The target is an HDIG domain-containing protein from Eubacteriales, possibly a single domain of it.

Target sequence: MHIVSRVKRQQSSVCCSSEGCDFLLADYIREYVKGECSNSPQGREFYENHLILVAHYGLKLAMETGADPEIVELAAYLHDFSFVMDEKDLNHHEARGVAIAEKLLRQFNYPPDRLEKVKRCILNHSSLIHASGGSPEEACLANADIMSLIARPDYWIRFSAIANQANGSSDWYYEQIAKSWPLLMASARAMVADKFDELKKKVPLAV

Starting nanobody, numbered sequentially along the chain: QVQLVESGGGLVQPGRSLRLSCAASGYIRSSSMLAWYRQAPGKQRELVASIGSEGLTLYADSVKGRFTISRDNGKNTVYLQMNSLKPEDTAVYYCNVIILDYWGQGTQVTVSS

Backbone model:
Amino acid sequence: MHIVSRVKRQQSSVCCSSEGCDFLLADYIREYVKGECSNSPQGREFYENHLILVAHYGLKLAMETGADPEIVELAAYLHDFSFVMDEKDLNHHEARGVAIAEKLLRQFNYPPDRLEKVKRCILNHSSLIHASGGSPEEACLANADIMSLIARPDYWIRFSAIANQANGSSDWYYEQIAKSWPLLMASARAMVADKFDELKKKVPLAV
Amino acid sequence: QVQLVESGGGLVQPGRSLRLSCAASGYIRSSSMLAWYRQAPGKQRELVASIGSEGLTLYADSVKGRFTISRDNGKNTVYLQMNSLKPEDTAVYYCNVIILDYWGQGTQVTVSS
């Protein structure tokens, strides 16, 4: 088996251009995802308010929990990427994200057992209950996803107002936060506690 | 549709060099990742090298220090400079734009004494 970015039994690194710097596969995937998001103002906002924050929080949680940081980071960039690739998709589709991640990572000869872990993270990220019963990486991604919602209320309130015209209640954002908060890991709550407290002051919860 | 045409392969002795070229017809976003793959008889196709939009490169461990990928966005072309060739580099070489499923004919590289 040939592994381009990571050798499970041996350390390896990805080397950048002739300038001699090293890059990881996650750095290449981040730059690809950022590039694709940059094709529209909406995509740029989505990257800046969601994808990079999920990766940021996911990596912090991985450090605390011992989850594999590469798995978490790859899954973070790719979990909602289907939304960027399909301009008509106003809702997240886990299965589409899984298909994109498989297609992309297989081209890098990513190890099958690690690819399966990335796919499981993406598949389960919308259900914090299912993710908490899964791998540490699955828990990190699902928690980081909610943390990004808490961290960017103005963005997500605009997003939910637009989506609600197609899919229901204007209260989606507040309902998501209210039902997710008690299910978050203690470390996840600690990292966004100040933002959650500010949110409680600004909006009526459960009214 | 994008068509990919590989060229520059041939029969060479161990220790020699070859430069592969891949010309793409049609639009390729500057943000796209471009890559070279190879497939030896009876083996699966494997990534050899890739290059991203900002010049970030990735190499298979077996070719690091010997192969260099580059791109010319103005010519819609990606190159693979292959130095210090070994018999185990013998394969059909393909280029591709990452995520797209299109594959060209490939170009044969044979390294034999």

All structures and outcomes here are computed predictions, and none has been tested experimentally.

Round 1 makes the replacement M33->V in the binder's CDR1, where the methionine lies against target Y28, Y32 and F108. The variant ranks worse than the parent sequence, the best design so far, and has no reliable binding mode. Valine may be too short to fill the space among these aromatic rings.

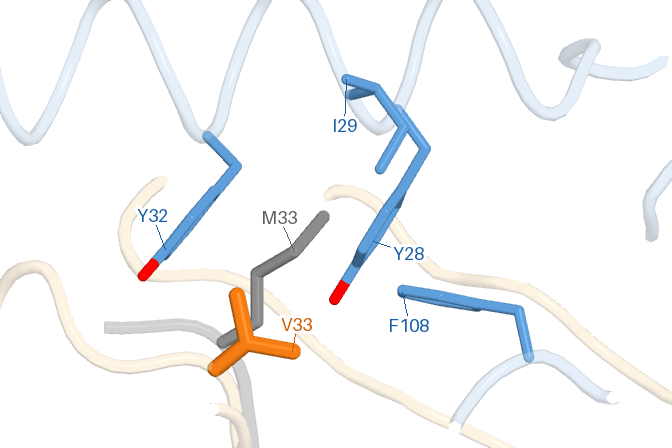
M33->V beside target Y28, Y32 and F108, with the old side chain gray, the new one orange and target residues blue. Here and below, any dashes link polar atoms that lie close in one sampled model; the text counts only contacts that most of the models share.

Round 2 tests L56->S in CDR2, at a leucine resting on target F23, Y28 and E31. The predicted effect is negative. The binder cannot be placed with confidence, plausibly because a small polar serine leaves the two rings uncovered.

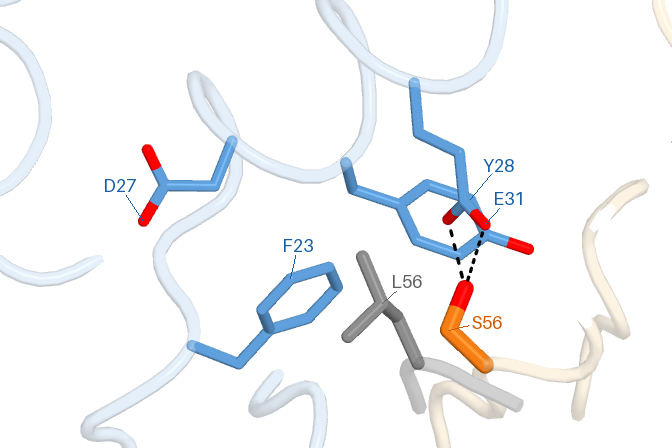
L56->S with target F23, Y28 and E31.

In round 3, S31->Y replaces a CDR1 serine that sits against target G35 and hydrogen-bonds to E36. This scores below the parent sequence, and the docking becomes uncertain. A residue so close to the helix backbone probably has little room for a ring.

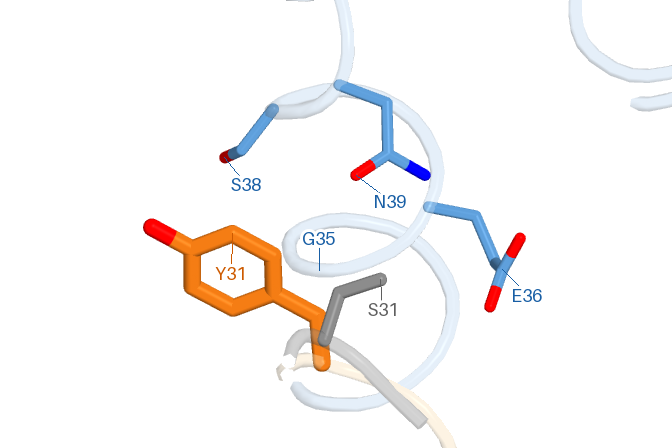
S31->Y with target G35, E36 and N39.

Round 4, L56->V, returns to the leucine on target F23, Y28 and E31. The design ranks worse, with no dependable arrangement of the complex. Valine is also nonpolar, which suggests that leucine's reach or shape matters too.

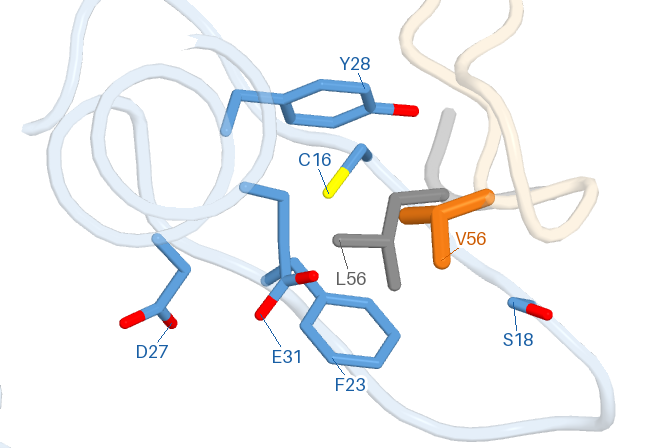
L56->V with target F23, Y28 and E31.

Round 5 introduces I98->A in CDR3, where isoleucine contacts target L104, Q107 and F108. The replacement is predicted to be deleterious and leaves the binder's position unresolved. A lone methyl group likely covers too little of this helix face.

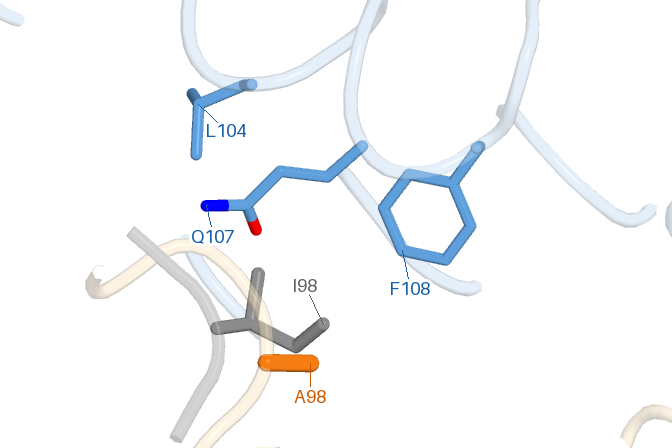
I98->A with target L104, Q107 and F108.

Round 6 combines S31->G + M33->L + I98->V. The original residues meet target G35 and E36, the aromatic cluster, and the L104 to F108 stretch, respectively. The combination scores below the parent sequence and yields no trustworthy complex. Losing a hydroxyl and reshaping two nonpolar side chains could each contribute.

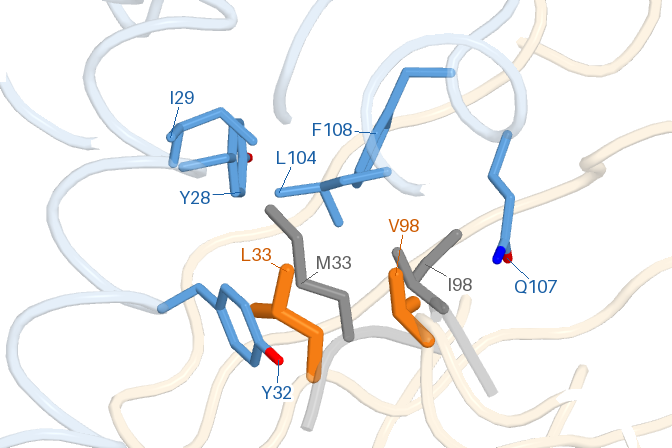
M33->L and I98->V with target Y28, Y32, L104 and F108.

Round 7 is S50->T + I98->Y + I99->S. Binder S50 grazes target Y28 and F108, while I98 lies beside I99, which contacts target Y32, K103 and L104 and makes backbone hydrogen bonds to K103 and Q107. The predicted effect is negative, and no clear binding mode emerges. Disrupted CDR3 packing is a plausible cause, though no replacement is isolated.

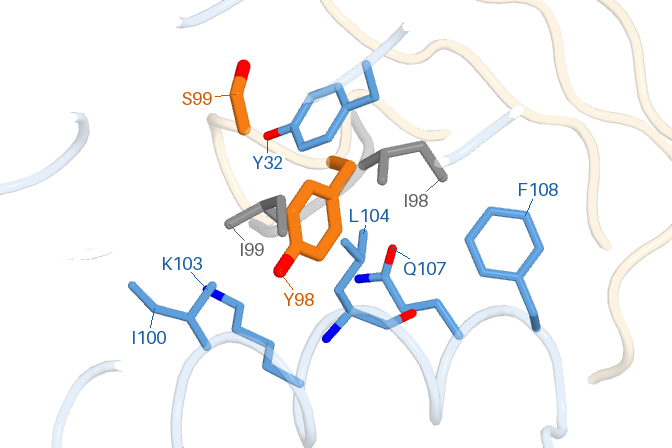
I98->Y and I99->S with target Y32, K103, L104 and Q107.

In round 8, D101->W exchanges a CDR3 aspartate that forms a salt bridge with target K103. The variant ranks worse and docks ambiguously. The lost charge pair, the indole's bulk, or both may be responsible.

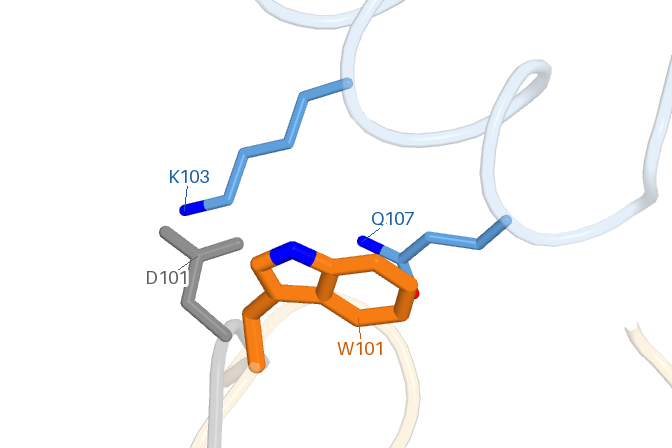
D101->W with target K103 and Q107.

Round 9 applies E54->K + Y59->S + I99->L. In CDR2, E54 sits near the similarly charged target E31 and Y59 brushes target V4, C15 and C16, while I99 in CDR3 lies on target Y32, K103 and L104. The modelled interaction gets stronger, and this design becomes the parent sequence. Neither K54 nor S59 holds a persistent contact. L99 keeps the packing and the backbone bond to K103, but not that to Q107. Relief of charge repulsion may help, although credit cannot be assigned to one replacement.

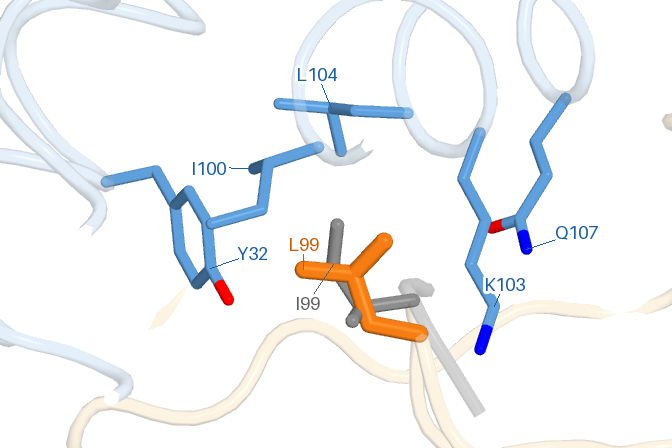
I99->L with target Y32, K103, L104 and Q107.

Round 10 makes S50->G + G55->A + S59->N in CDR2. Of these positions only S50 engages the target, now hydrogen-bonding to and lying against Y28. The design scores below the parent sequence. The binder shifts, G50 only skims Y28, A55 stays out of contact, N59 brushes target C15, and framework L47 leaves target F108. The missing serine hydroxyl is a likely contributor, but is not tested alone.

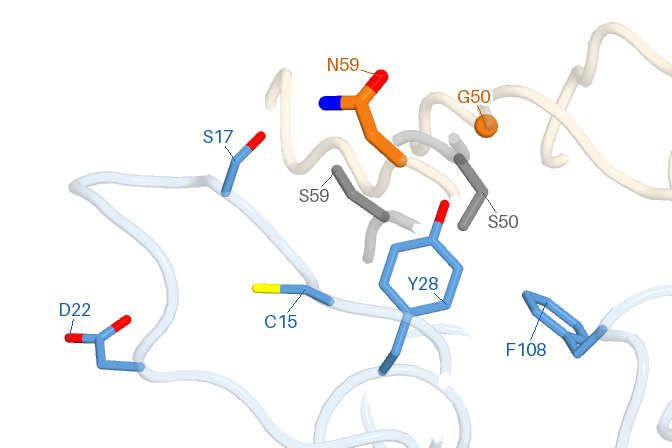
S59->N and S50->G with target C15, Y28 and F108.

Round 11 tests M33->I at the methionine among target Y28, Y32 and F108. It is predicted to be beneficial and is carried forward. In a shifted orientation, I33 contacts Y28 and Y32 but not F108, and binder S32 gains a backbone hydrogen bond to target E36. Isoleucine, longer than valine and less flexible than methionine, may seat CDR1 better, though valine and leucine were tried in a different background.

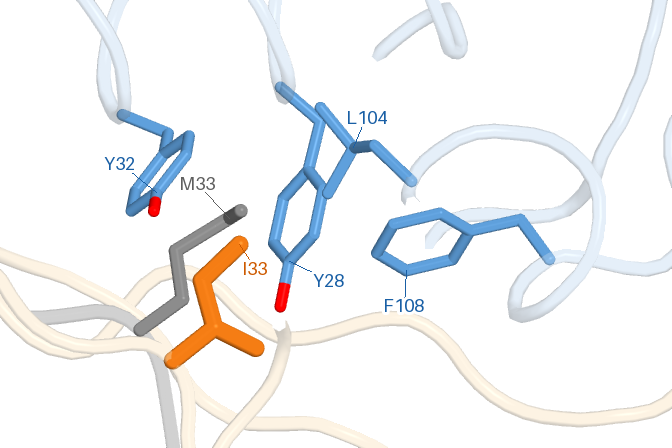
M33->I with target Y28, Y32 and F108.

Round 12, L56->F, puts a ring in place of the leucine on target F23, Y28 and E31. The modelled interaction gets weaker. F56 retains only Y28, and hydrogen bonds from binder S32 to target E36 and from framework Y37 to target Q107 disappear. With serine and valine also ranking worse, the site appears to select for shape more than for size or hydrophobicity alone.

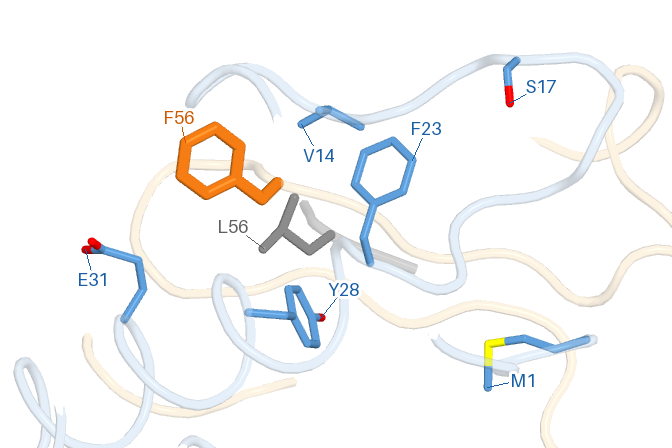
L56->F with target F23, Y28 and E31.

Round 13 joins G55->A + L56->I + I98->E. G55 has no lasting contact, L56 covers its usual site, and I98 rests on target L104 and Q107. The variant ranks far worse, and its placement is unreliable. A carboxylate on a largely nonpolar patch is probably costly, but the CDR2 replacements may share the blame.

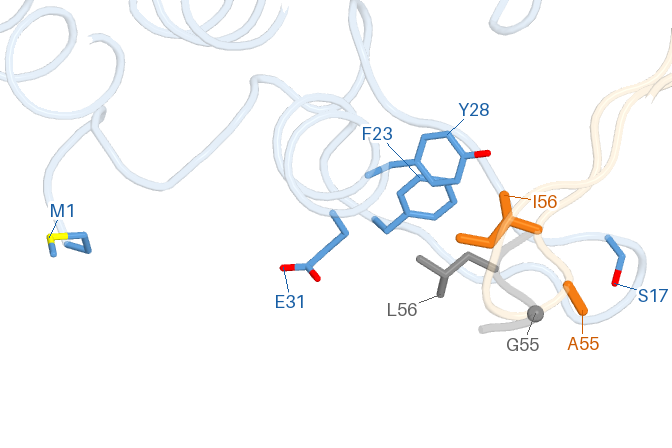
L56->I and G55->A with target F23, Y28 and E31.

In round 14, S32->R alters the CDR1 residue whose backbone bonds to target E36. The predicted effect is neutral, and the parent sequence is retained. The binder moves, R32 only grazes target Y32 and E36, and binder Y37 loses its bond to target Q107. No salt bridge forms despite the opposite charges, and the contacts do not explain why these losses cost so little.

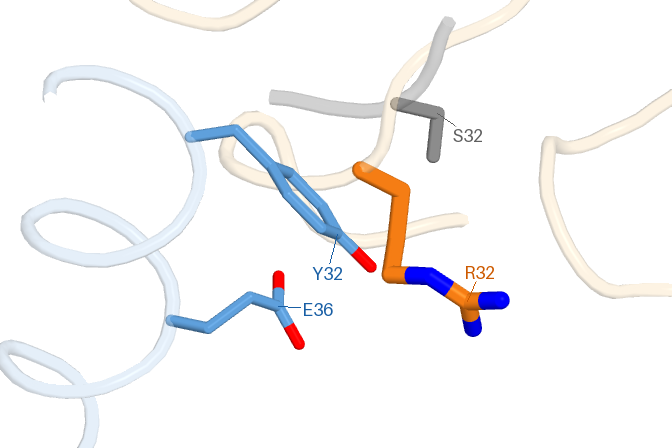
S32->R with target Y32 and E36.

Round 15 introduces S50->D at the serine hydrogen-bonded to target Y28. It scores far below the parent sequence. D50 still bonds to Y28 and also lies against it, but the binder shifts and its S32 loses the backbone bond to target E36. Burying a charge beside aromatic rings may cost more than the hydrogen bond returns.

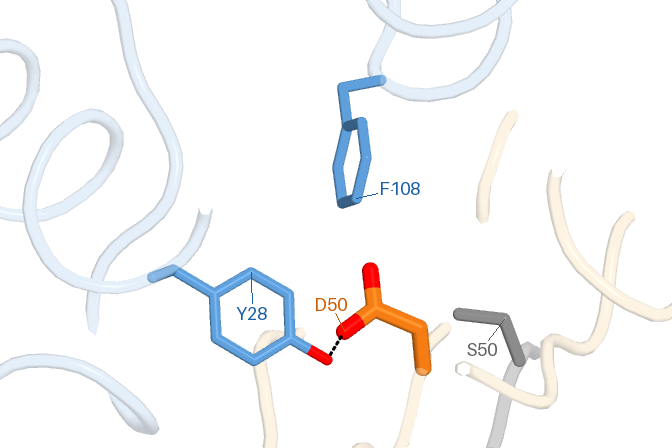
S50->D with target Y28 and F108.

Round 16 makes L58->Q in CDR2, where leucine spans target V4, Y28 and F108. The modelled interaction gets much weaker. Q58 keeps only F108, the binder is displaced, and framework L47 loses its own contact with F108. A polar amide presumably suits this hydrophobic junction poorly.

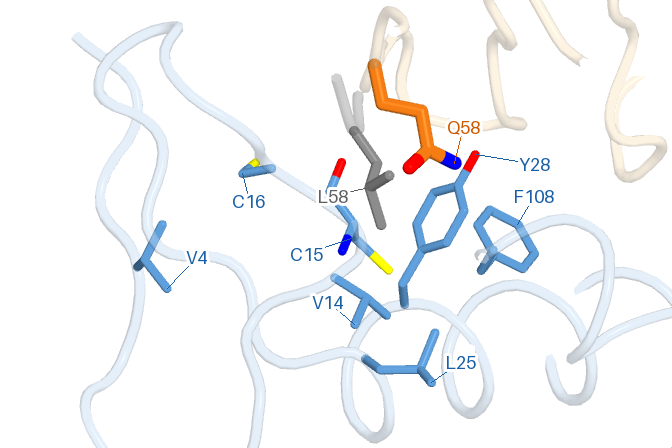
L58->Q with target V4, Y28 and F108.

Round 17 tests D101->G, at an aspartate that no longer has a stable target contact in the parent sequence. The design ranks better and is kept. G101 makes no steady contact either, but binder Y37 gains a hydrogen bond to the backbone of target Q107, binder N96 also bonds to Q107, and L99 reaches target I100. Glycine may let CDR3 settle closer, a freedom that tryptophan would not offer, and there is now no salt bridge to lose.

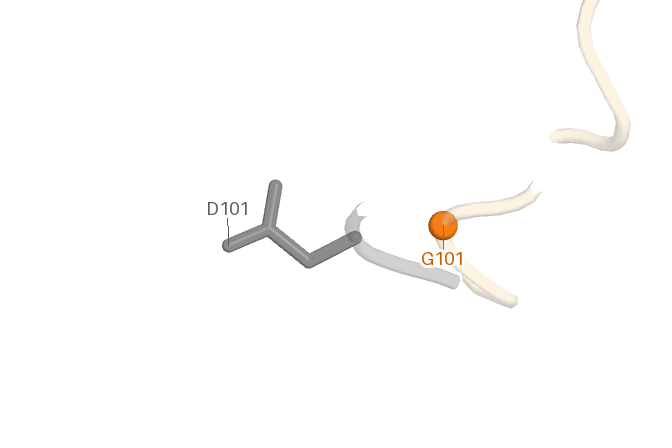
D101->G, with no target residue near enough to be drawn.

The best design carries M33->I + E54->K + Y59->S + I99->L + D101->G. It ranks far better than the starting nanobody, and its interface is predicted with confidence.

Final sequence: QVQLVESGGGLVQPGRSLRLSCAASGYIRSSSILAWYRQAPGKQRELVASIGSKGLTLSADSVKGRFTISRDNGKNTVYLQMNSLKPEDTAVYYCNVILLGYWGQGTQVTVSS

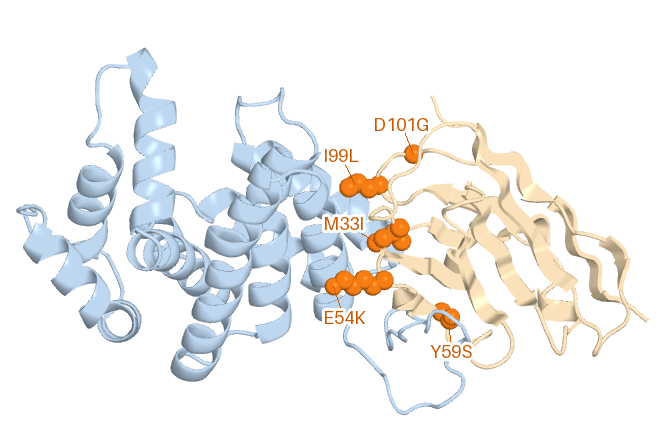
The final complex, with the target pale blue, the binder pale orange and side chains that differ from the start as orange spheres.

The predictions favor well-fitted aliphatic side chains over the target's aromatic surface of F23, Y28, Y32 and F108 and the neighboring helix face from I100 to Q107. On the binder, that means isoleucine at 33, leucine at 56 and 58, isoleucine at 98, and leucine or isoleucine at 99, supported by framework L47. Small neutral serines suit positions 31 and 50, bonding to target E36 and Y28. Binder R29 pairs with target E36, and Y37 and N96 bond to target Q107, although these three were never varied.

The predictions disfavor shortening the core nonpolar residues or making them polar, adding rings at 31, 56 or 101, and placing an acid at 50 or probably 98. Glycine is favored at 101 once its salt bridge is absent, and removing the negative charge at 54, near target E31, may also help.